# Side-chain swaps in a nanobody against a bacterial DUF6922 protein

The target is a bacterial DUF6922 domain-containing protein.

Target sequence: MEQSDNMVSNFIEKFSPHLFWDTDRSKLDWTKHRSYIVERVLEYGLFSDWQLLRSRLSVTEIAKLAKQFRQLDTKTLAFISAISNTPKEEFRCYNTKQSNQPHWNF

Starting nanobody, numbered sequentially along the chain: QVQLVESGGGLVQPGGSLRLSCAASRSISDYNIMGWYRQAPGKERESVASHLRGRATYYADSVKGRFTISRDNAKNTVYLQMNSLKPEDTAVYYCTTQEFLAEDASWGQGTQVTVSS

Modelled complex:
């Protein structure tokens, strides 16, 4: 017997459908597309999508993947940095400089 | 705390059109997901359409090609243009906004859409 259960496909379908607006969810595989799914949850996810990630991945595992992302929202970076106890400087996206000095005249 | 007010619902015949509006009490960050959900009597609330960062949009398969979501930042308003309406589109339509790291979601009170001959 080689009929397989589609439990992995069922798990992917629990995520908010708006995460995958540009692809067919039935073609997503948790093992092959893990980093992509994590990035989409961190970019566009609801809190419930985060809870789903946490059901399969530790905070440490999520942070390890997130370190390689080129861009993350500032609030998301602060969140993952804090809960994983990982300095923001270890994340690739942190090295994007967006700061300006205040302008004032004395 | 943002307040959302839906309008534009009503009674319409099959094949008709309605445009729903959702006005926000203040400016909403482009990073917030703004969306429309609906709930028919005796059914669970379902996502209908979402406006995502970068003007990406999501539509449920049941409404794709018939409904269009759009956002007017100058008016702090999101719209749902509903064309070719069917009786199965009958529901209370809710506007929502949600930010990833905050647990609070803002919901409107809903606007009734009834598609009936």
């Amino acid at each position: 017997m080689e009929q397989s259960d589609n439990m992995v496909s069922n798990f992917i379908e629990k995520f908010s459908p708006h995460l995958f607006w540009d692809t067919d969810r039935s073609k997503l595989d948790w093992t092959k597309h893990r980093s992509y799914i994590v990035e989409r949850v961190l970019e566009y996810g609801l809190f419930s999508d985060w809870q789903l990630l946490r059901s399969r991945l530790s905070v440490t595992e999520i942070a390890k993947l997130a370190k390689q992302f080129r861009q993350l929202d500032t609030k998301t970076l602060a969140f993952i940095s804090a809960i994983s106890n990982t300095p923001k400087e270890e994340f690739r996206c942190y090295n994007t400089k967006q700061s300006n000095q205040p302008h004032w005249n004395f | 705390q943002v307040q959302l007010v839906e309008s534009g619902g009503g009674l319409v015949q099959p094949g008709g059109s309605l445009r729903l509006s959702c006005a926000a009490s203040r400016s909403i960050s482009d990073y917030n997901i703004m969306g429309w959900y609906r709930q028919a009597p005796g059914k669970e609330r379902e996502s209908v359409a979402s406006h995502l960062r970068g003007r990406a949009t999501y539509y449920a398969d049941s409404v794709k090609g018939r409904f269009t979501i759009s956002r007017d930042n100058a008016k702090n308003t999101v719209y749902l243009q509903m064309n070719s309406l069917k009786p199965e589109d009958t529901a209370v339509y809710y506007c929502t906004t949600q930010e990833f790291l905050a647990e609070d979601a803002s919901w409107g009170q809903g606007t009734q859409v009834t598609v009936s001959s």

All structures and binding outcomes here come from computation, and none has been measured.

## Step 1: Q98N, L101F and A102R

These swaps lie in the binder's CDR3, where Gln98 rests on target Leu46, Leu101 touches target Phe79, and Ala102 has no lasting partner. Predicted affinity rises, and the variant becomes the working design.

Phe101 settles among target Leu42, Gly45, Trp50, Thr76 and Phe79, with a main-chain hydrogen bond to target Phe47. Asn98 stays on target Leu46, and Arg102 reaches target Phe79. Filling this largely hydrophobic pocket probably helps, though the three swaps cannot be separated.

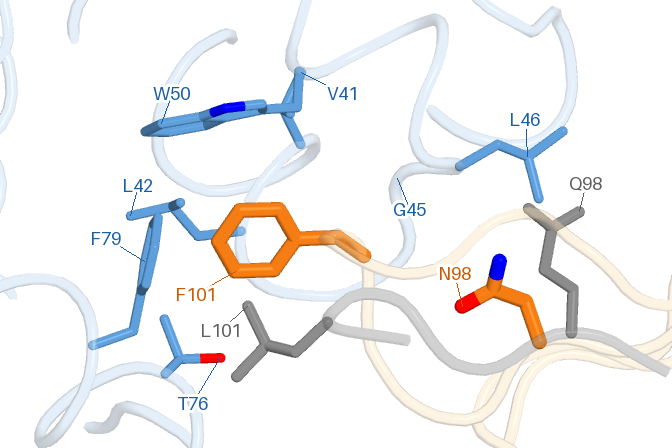
L101F and Q98N near target Leu42, Leu46, Trp50 and Phe79, with old side chains gray, new ones orange and target residues blue. The close-ups each come from a single predicted structure, whose polar contacts are dashed; the text counts only contacts that most of the models share.

## Step 2: A105F

Ala105, late in the binder's CDR3, makes no consistent contact. Phenylalanine here is expected to hurt, so alanine stays.

The ring reaches target Phe47, but binder Arg55 loses a salt bridge to target Glu43. Accommodating so much bulk may cost more than the added contact returns.

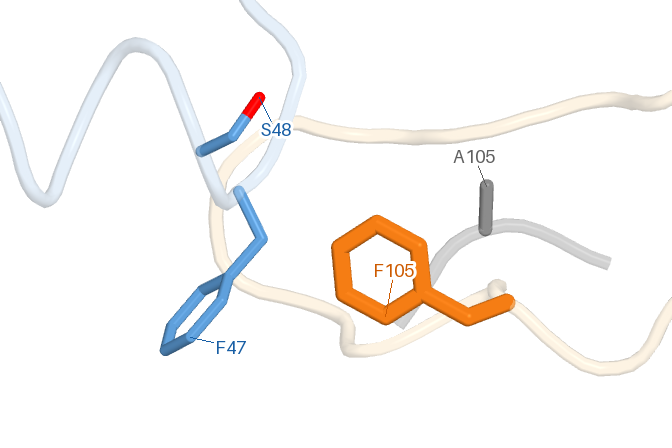
A105F beside target Phe47 and Ser48, with the old binder laid onto the new pose.

## Step 3: Y58S

In CDR2, binder Tyr58 lies against target Pro17, His18 and Trp21. The serine variant is predicted to bind far more weakly and is dropped.

It cannot be placed reliably on the target. Serine is presumably too small to cover the three rings that tyrosine spans.

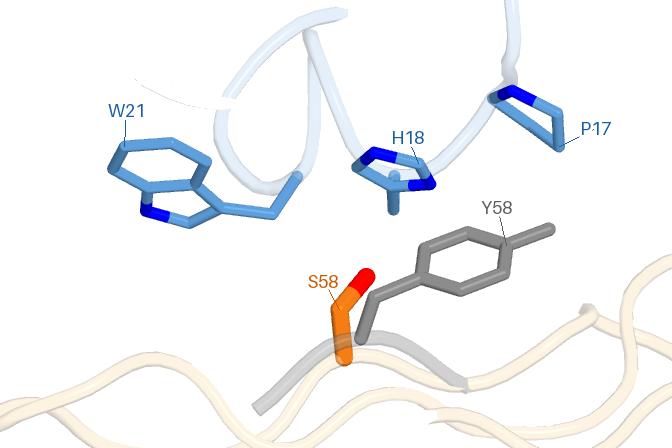
Y58S laid onto the earlier design's pose, beside target Pro17, His18 and Trp21.

## Step 4: F100S

Binder Phe100, in CDR3, leans on target Lys75, Thr76 and Phe79. The swap is computed to be favorable, and Ser100 joins the working design.

Serine only grazes target Gly45, but its neighbors gain: Phe101 forms a main-chain hydrogen bond with that glycine, and Arg102 reaches target Lys75. Two adjacent phenylalanines may have crowded one patch, so that removing one lets the loop seat better.

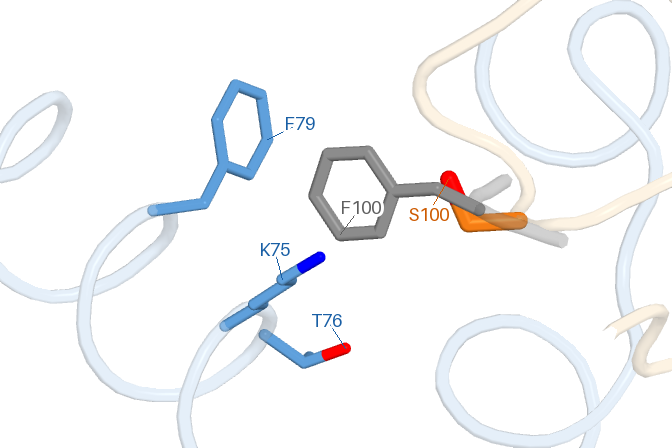
F100S with target Lys75, Thr76 and Phe79.

## Step 5: A105I

The binder's Ala105 still has no regular partner. With isoleucine, the nanobody is expected to be a stronger binder, and the swap is kept.

Ile105 meets target Leu46, whereas phenylalanine met target Phe47. Binder Arg53 and Asn98 gain hydrogen bonds to the target backbone at Glu43 and Gly45, respectively, while some CDR1 contacts lapse. An aliphatic side chain seems to suit the leucine surface, although phenylalanine was tried before position 100 changed.

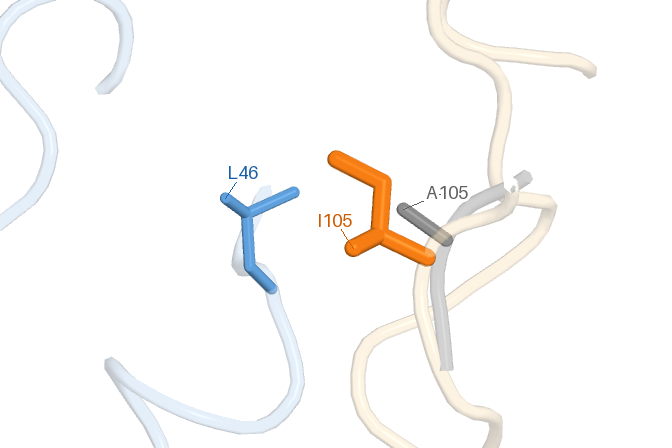
A105I next to target Leu46.

## Step 6: R55G

In the working design, Arg55 of CDR2 no longer engages the target steadily. Predicted affinity is essentially unchanged with glycine, and arginine is retained.

Gly55 finds no partner either, and contacts elsewhere are traded in both directions. This side chain appears dispensable here.

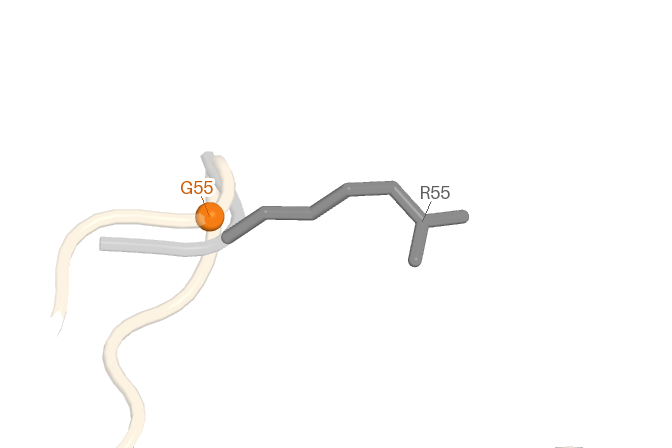
R55G, with no target residue near enough to draw.

## Step 7: F101R

Binder Phe101 sits among target Leu42, Gly45, Leu46, Trp50, Thr76 and Phe79, its backbone bonded to that of Gly45. Predicted affinity falls sharply, and the swap is discarded.

The binder shifts, with Arg101 forming a salt bridge to target Asp73 and a hydrogen bond to target Thr76. A charged group is costly to bury among nonpolar residues, and these polar contacts apparently cannot make up for the vacated pocket.

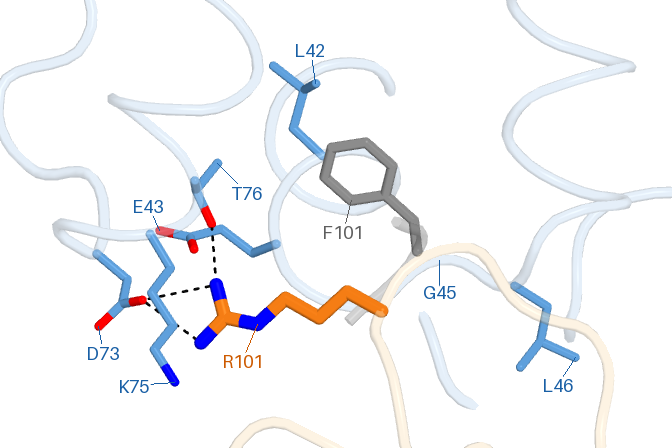
F101R with target residues including Leu42, Gly45, Asp73 and Thr76.

## Step 8: L52Y

Leu52, in the binder's CDR2, nestles between target His18, Trp21 and Tyr44. Tyrosine is computed to be strongly unfavorable, so leucine remains.

No dependable binding geometry emerges. The space between these three rings is probably too tight for a longer, rigid side chain with a polar tip.

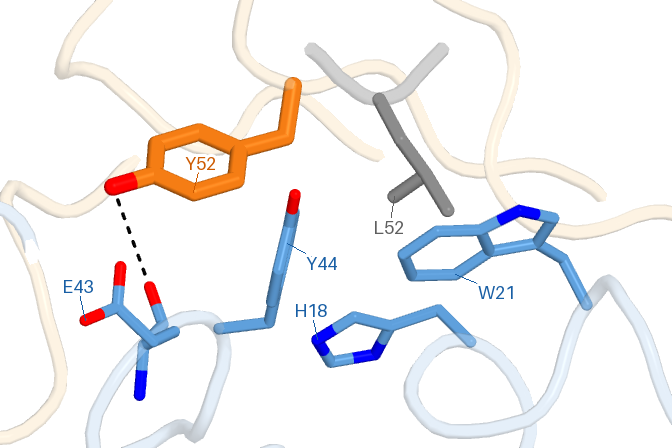
L52Y among target His18, Trp21, Glu43 and Tyr44.

## Step 9: Y58N, N98A and F101V

Binder Tyr58 covers target Pro17, His18 and Trp21, Asn98 bonds to the backbone of target Gly45, and Phe101 fills the pocket. Together the swaps are expected to hurt badly, and none is kept.

The complex has no well-defined pose. Shrinking side chains in both CDR2 and CDR3 likely removes too much buried surface, but each swap's share is unknown.

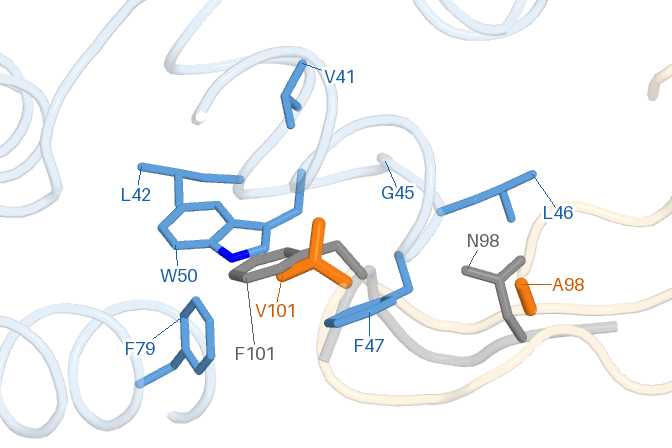
F101V and N98A near target Leu42, Gly45, Leu46, Trp50 and Phe79.

## Step 10: S100V

The binder's Ser100 just brushes target Gly45. With valine, predicted affinity falls steeply, and the working design keeps serine.

The pose moves, leaving Val100 without a stable contact. Binder Asn98 and Phe101 lose their hydrogen bonds to target Gly45, and Leu52 leaves target His18. Valine branches close to the backbone, which may disfavor the loop shape those bonds require.

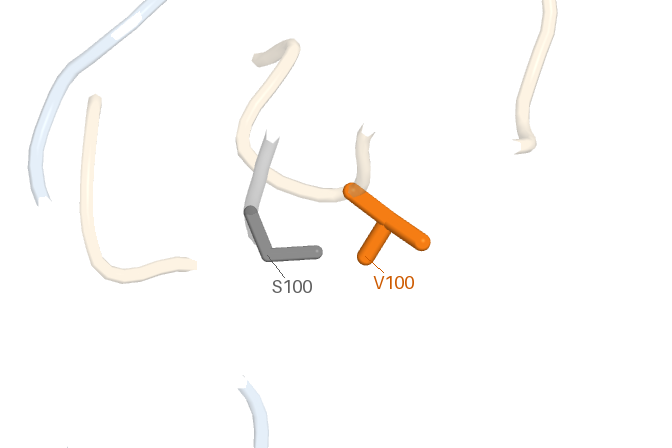
S100V, with the old binder laid onto the new pose and no target residue within drawing range.

## Step 11: S50D and F101M

Binder Ser50, in CDR2, touches target His18, while Phe101 occupies the pocket by target Trp50. This variant is expected to be a much weaker binder and is set aside.

Its placement is too uncertain to read contacts from. Flexible methionine may fill the pocket less well than a ring, aspartate may bring an unwelcome charge into the interface, or both may be true.

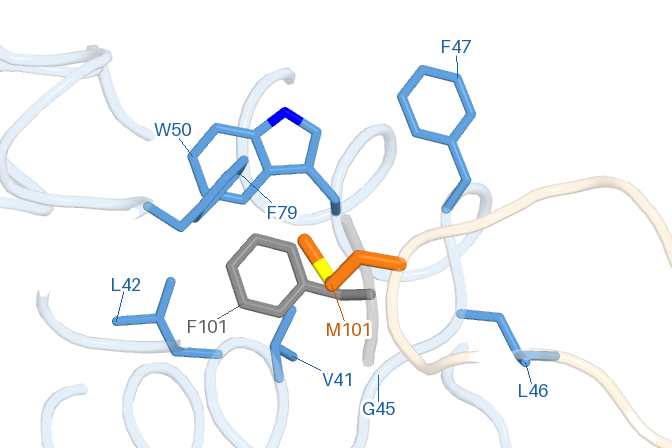
F101M with target residues including Leu42, Trp50 and Phe79.

## Step 12: A56G, S100F and R102A

Binder Ala56, in CDR2, touches target Trp21. In CDR3, Ser100 skims target Gly45, and Arg102 forms a salt bridge with target Asp73 while lying along Lys75 and Phe79. The combination is predicted to bind much more weakly and is not adopted.

In a shifted pose, Phe100 contacts target Gly45, Leu46, Phe47 and Trp50, but Gly56 and Ala102 hold nothing steadily. The added ring may displace the loop just as two supports are removed.

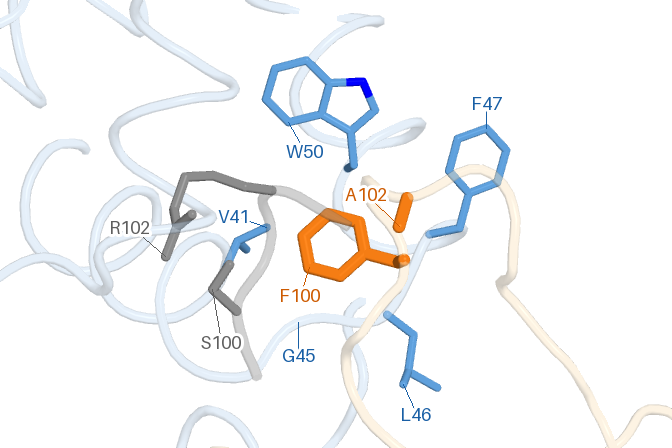
S100F and R102A near target Gly45, Leu46, Phe47 and Trp50, with the old binder laid onto the new pose.

## Step 13: R53F, R102I and D104L

Binder Arg53, in CDR2, bonds to the backbone of target Glu43 and rests on target Tyr44. In CDR3, Arg102 engages target Asp73, Lys75 and Phe79, and Asp104 scarcely reaches target Phe47. These swaps are computed to be highly unfavorable, leaving the working design as it is.

Phe53 has a backbone hydrogen bond with target Tyr44, Leu104 lies on target Phe47, and Ile102 retains target Lys75 and Phe79 without the salt bridge. Losing both arginines' polar interactions plausibly outweighs the added nonpolar contact.

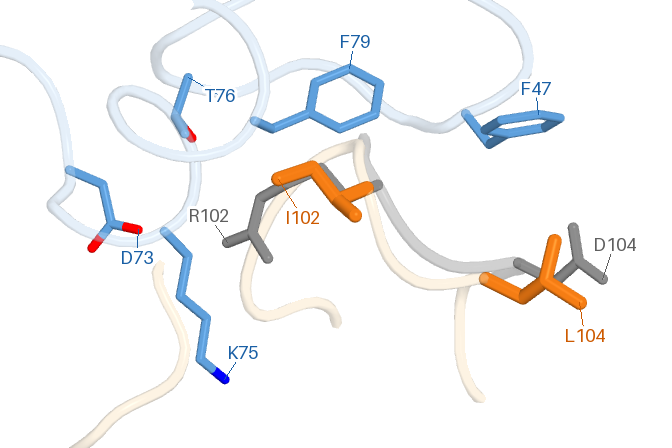
R102I and D104L near target Phe47, Asp73, Lys75 and Phe79.

## Step 14: S100N

Binder Ser100 has only its glancing contact with target Gly45. Asparagine leaves predicted affinity about level, so serine stays.

Asn100 touches the glycine just as lightly. Binder Asn98 gains contact with target Leu46, while Arg102 loses its salt bridge. Since serine and asparagine fare better than phenylalanine and valine, this position seems to favor a compact polar residue that suits a turn.

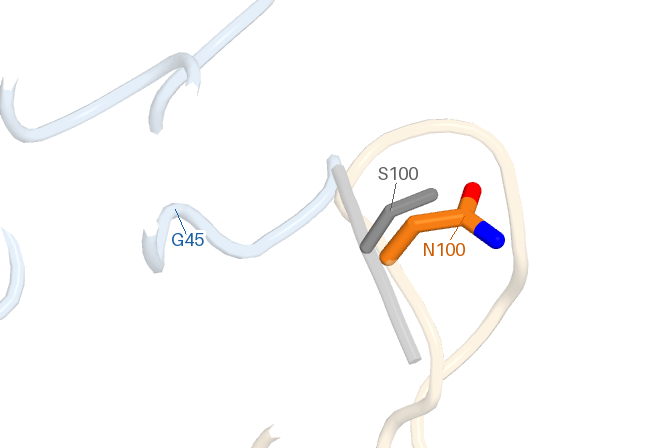
S100N beside target Gly45.

## Step 15: E103D

Glu103, in the binder's CDR3, makes marginal contact with target Phe47. The swap is computed to be roughly neutral and is not carried forward.

Asp103 keeps the same charge and the same faint contact, suggesting that side-chain length matters little at this edge.

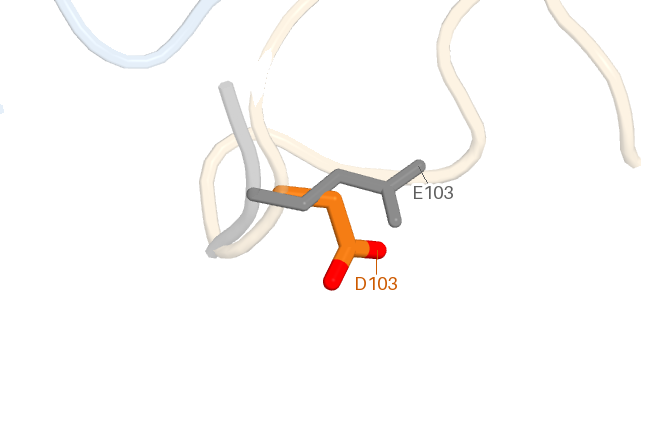
E103D, with no target residue close enough to show.

## Step 16: Y58L

Binder Tyr58 spans target Pro17, His18 and Trp21. The leucine variant is predicted to bind more weakly, and tyrosine is retained.

Leu58 holds target His18 and Trp21 but misses Pro17, which binder Ser47 also releases. The penalty is milder than with serine earlier, consistent with leucine replacing part of the ring's broad surface.

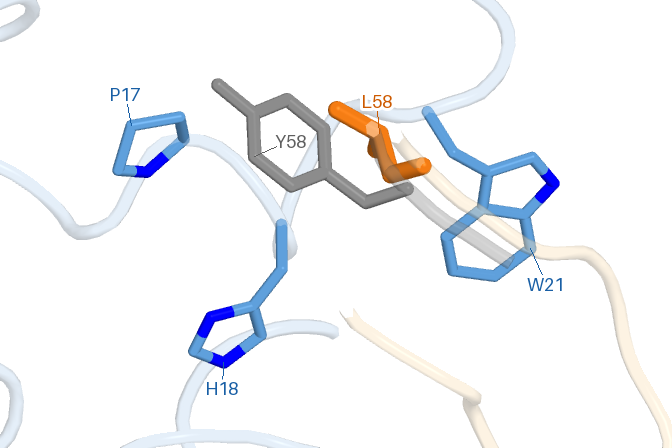
Y58L against target Pro17, His18 and Trp21.

## Step 17: R102A

Binder Arg102 pairs with target Asp73 and runs along Lys75 and Phe79. On its own, alanine is expected to hurt, so arginine stays.

Ala102 keeps only target Phe79. Binder Glu99 gains a salt bridge to target Lys75, and Phe101 a main-chain bond to target Phe47, apparently without fully compensating. The loss is smaller than in step 12, implying that the other swaps there added to the damage.

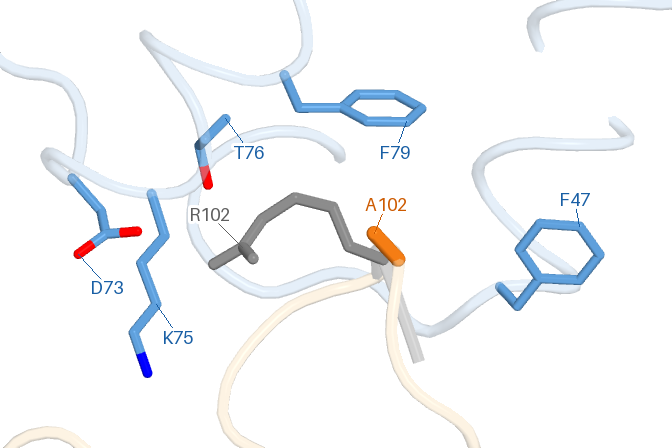
R102A with target Phe47, Asp73, Lys75, Thr76 and Phe79.

## Step 18: R53S

Binder Arg53 lies on target Tyr44 and hydrogen-bonds to the main chain of target Glu43. Predicted affinity falls a long way with serine, and the swap is rejected.

No trustworthy pose is found. Serine probably lacks the reach to do either job. Unlike nearby Arg55, this arginine seems important for seating CDR2.

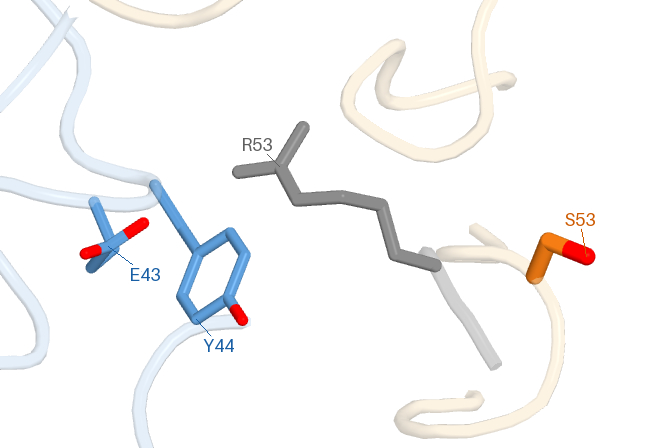
R53S beside target Glu43 and Tyr44.

## Step 19: I28L and I33V

Both swaps are in the binder's CDR1, where Ile28 has no persistent contact and Ile33 touches target Tyr44. The variant is predicted to bind more tightly and becomes the working design.

Leu28 remains unengaged, while Val33 meets both target His18 and Tyr44. Binder Arg53 exchanges its earlier contacts for a backbone hydrogen bond with target Tyr44, Asn98 returns to target Leu46, and Arg102 trades its salt bridge for a hydrogen bond to target Thr76. The smaller valine may let the surfaces settle together, though an indirect effect of Leu28 cannot be excluded.

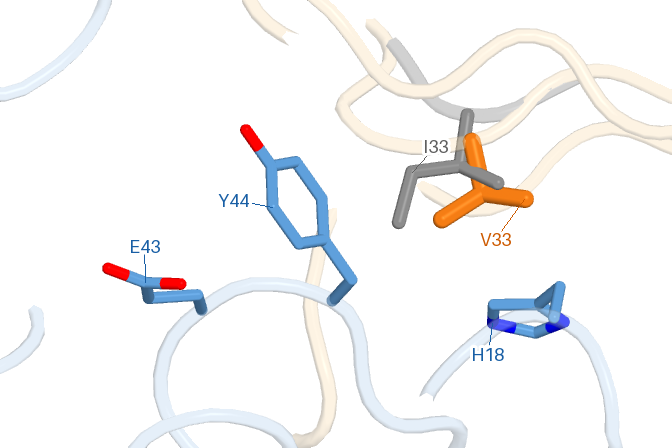
I33V with target His18, Glu43 and Tyr44.

## The resulting design and what the target favors

The best design overall comes from step 19 and carries I28L, I33V, Q98N, F100S, L101F, A102R and A105I. It is predicted to bind far more tightly than the starting nanobody, through a confidently modelled interface.

Final sequence: QVQLVESGGGLVQPGGSLRLSCAASRSLSDYNVMGWYRQAPGKERESVASHLRGRATYYADSVKGRFTISRDNAKNTVYLQMNSLKPEDTAVYYCTTNESFREDISWGQGTQVTVSS

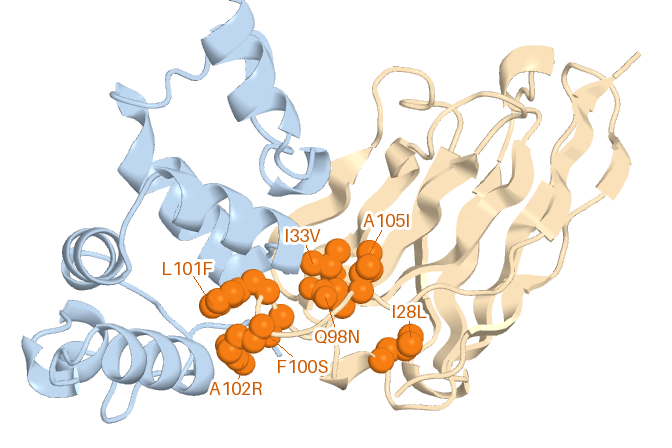
The whole final complex, with the target pale blue, the binder pale orange and side chains that differ from the start as orange spheres.

The predictions favor a binder that covers two patches. One is the pocket lined by target Leu42, Gly45, Trp50, Thr76 and Phe79, best served here by phenylalanine at binder position 101 with a main-chain bond to target Gly45. Around it, they favor a small polar residue at 100, arginine at 102 along target Lys75 and Phe79, and isoleucine at 105, which joins Asn98 on target Leu46.

The other patch is formed by the rings of target Pro17, His18, Trp21 and Tyr44. There the predictions prefer a binder with a broad aromatic side chain at 58, leucine at 52 and a long arginine at 53. Valine at 33 also fits, though it was tested only alongside Leu28. Binder positions 55 and 103 tolerate the swaps tried.

The predictions argue against a positive charge at binder position 101, valine or phenylalanine at 100, aromatic bulk at 52 or 105, and shortened side chains at 53, 58 or 102. Added hydrophobic contact appears to pay only when both patches stay properly seated.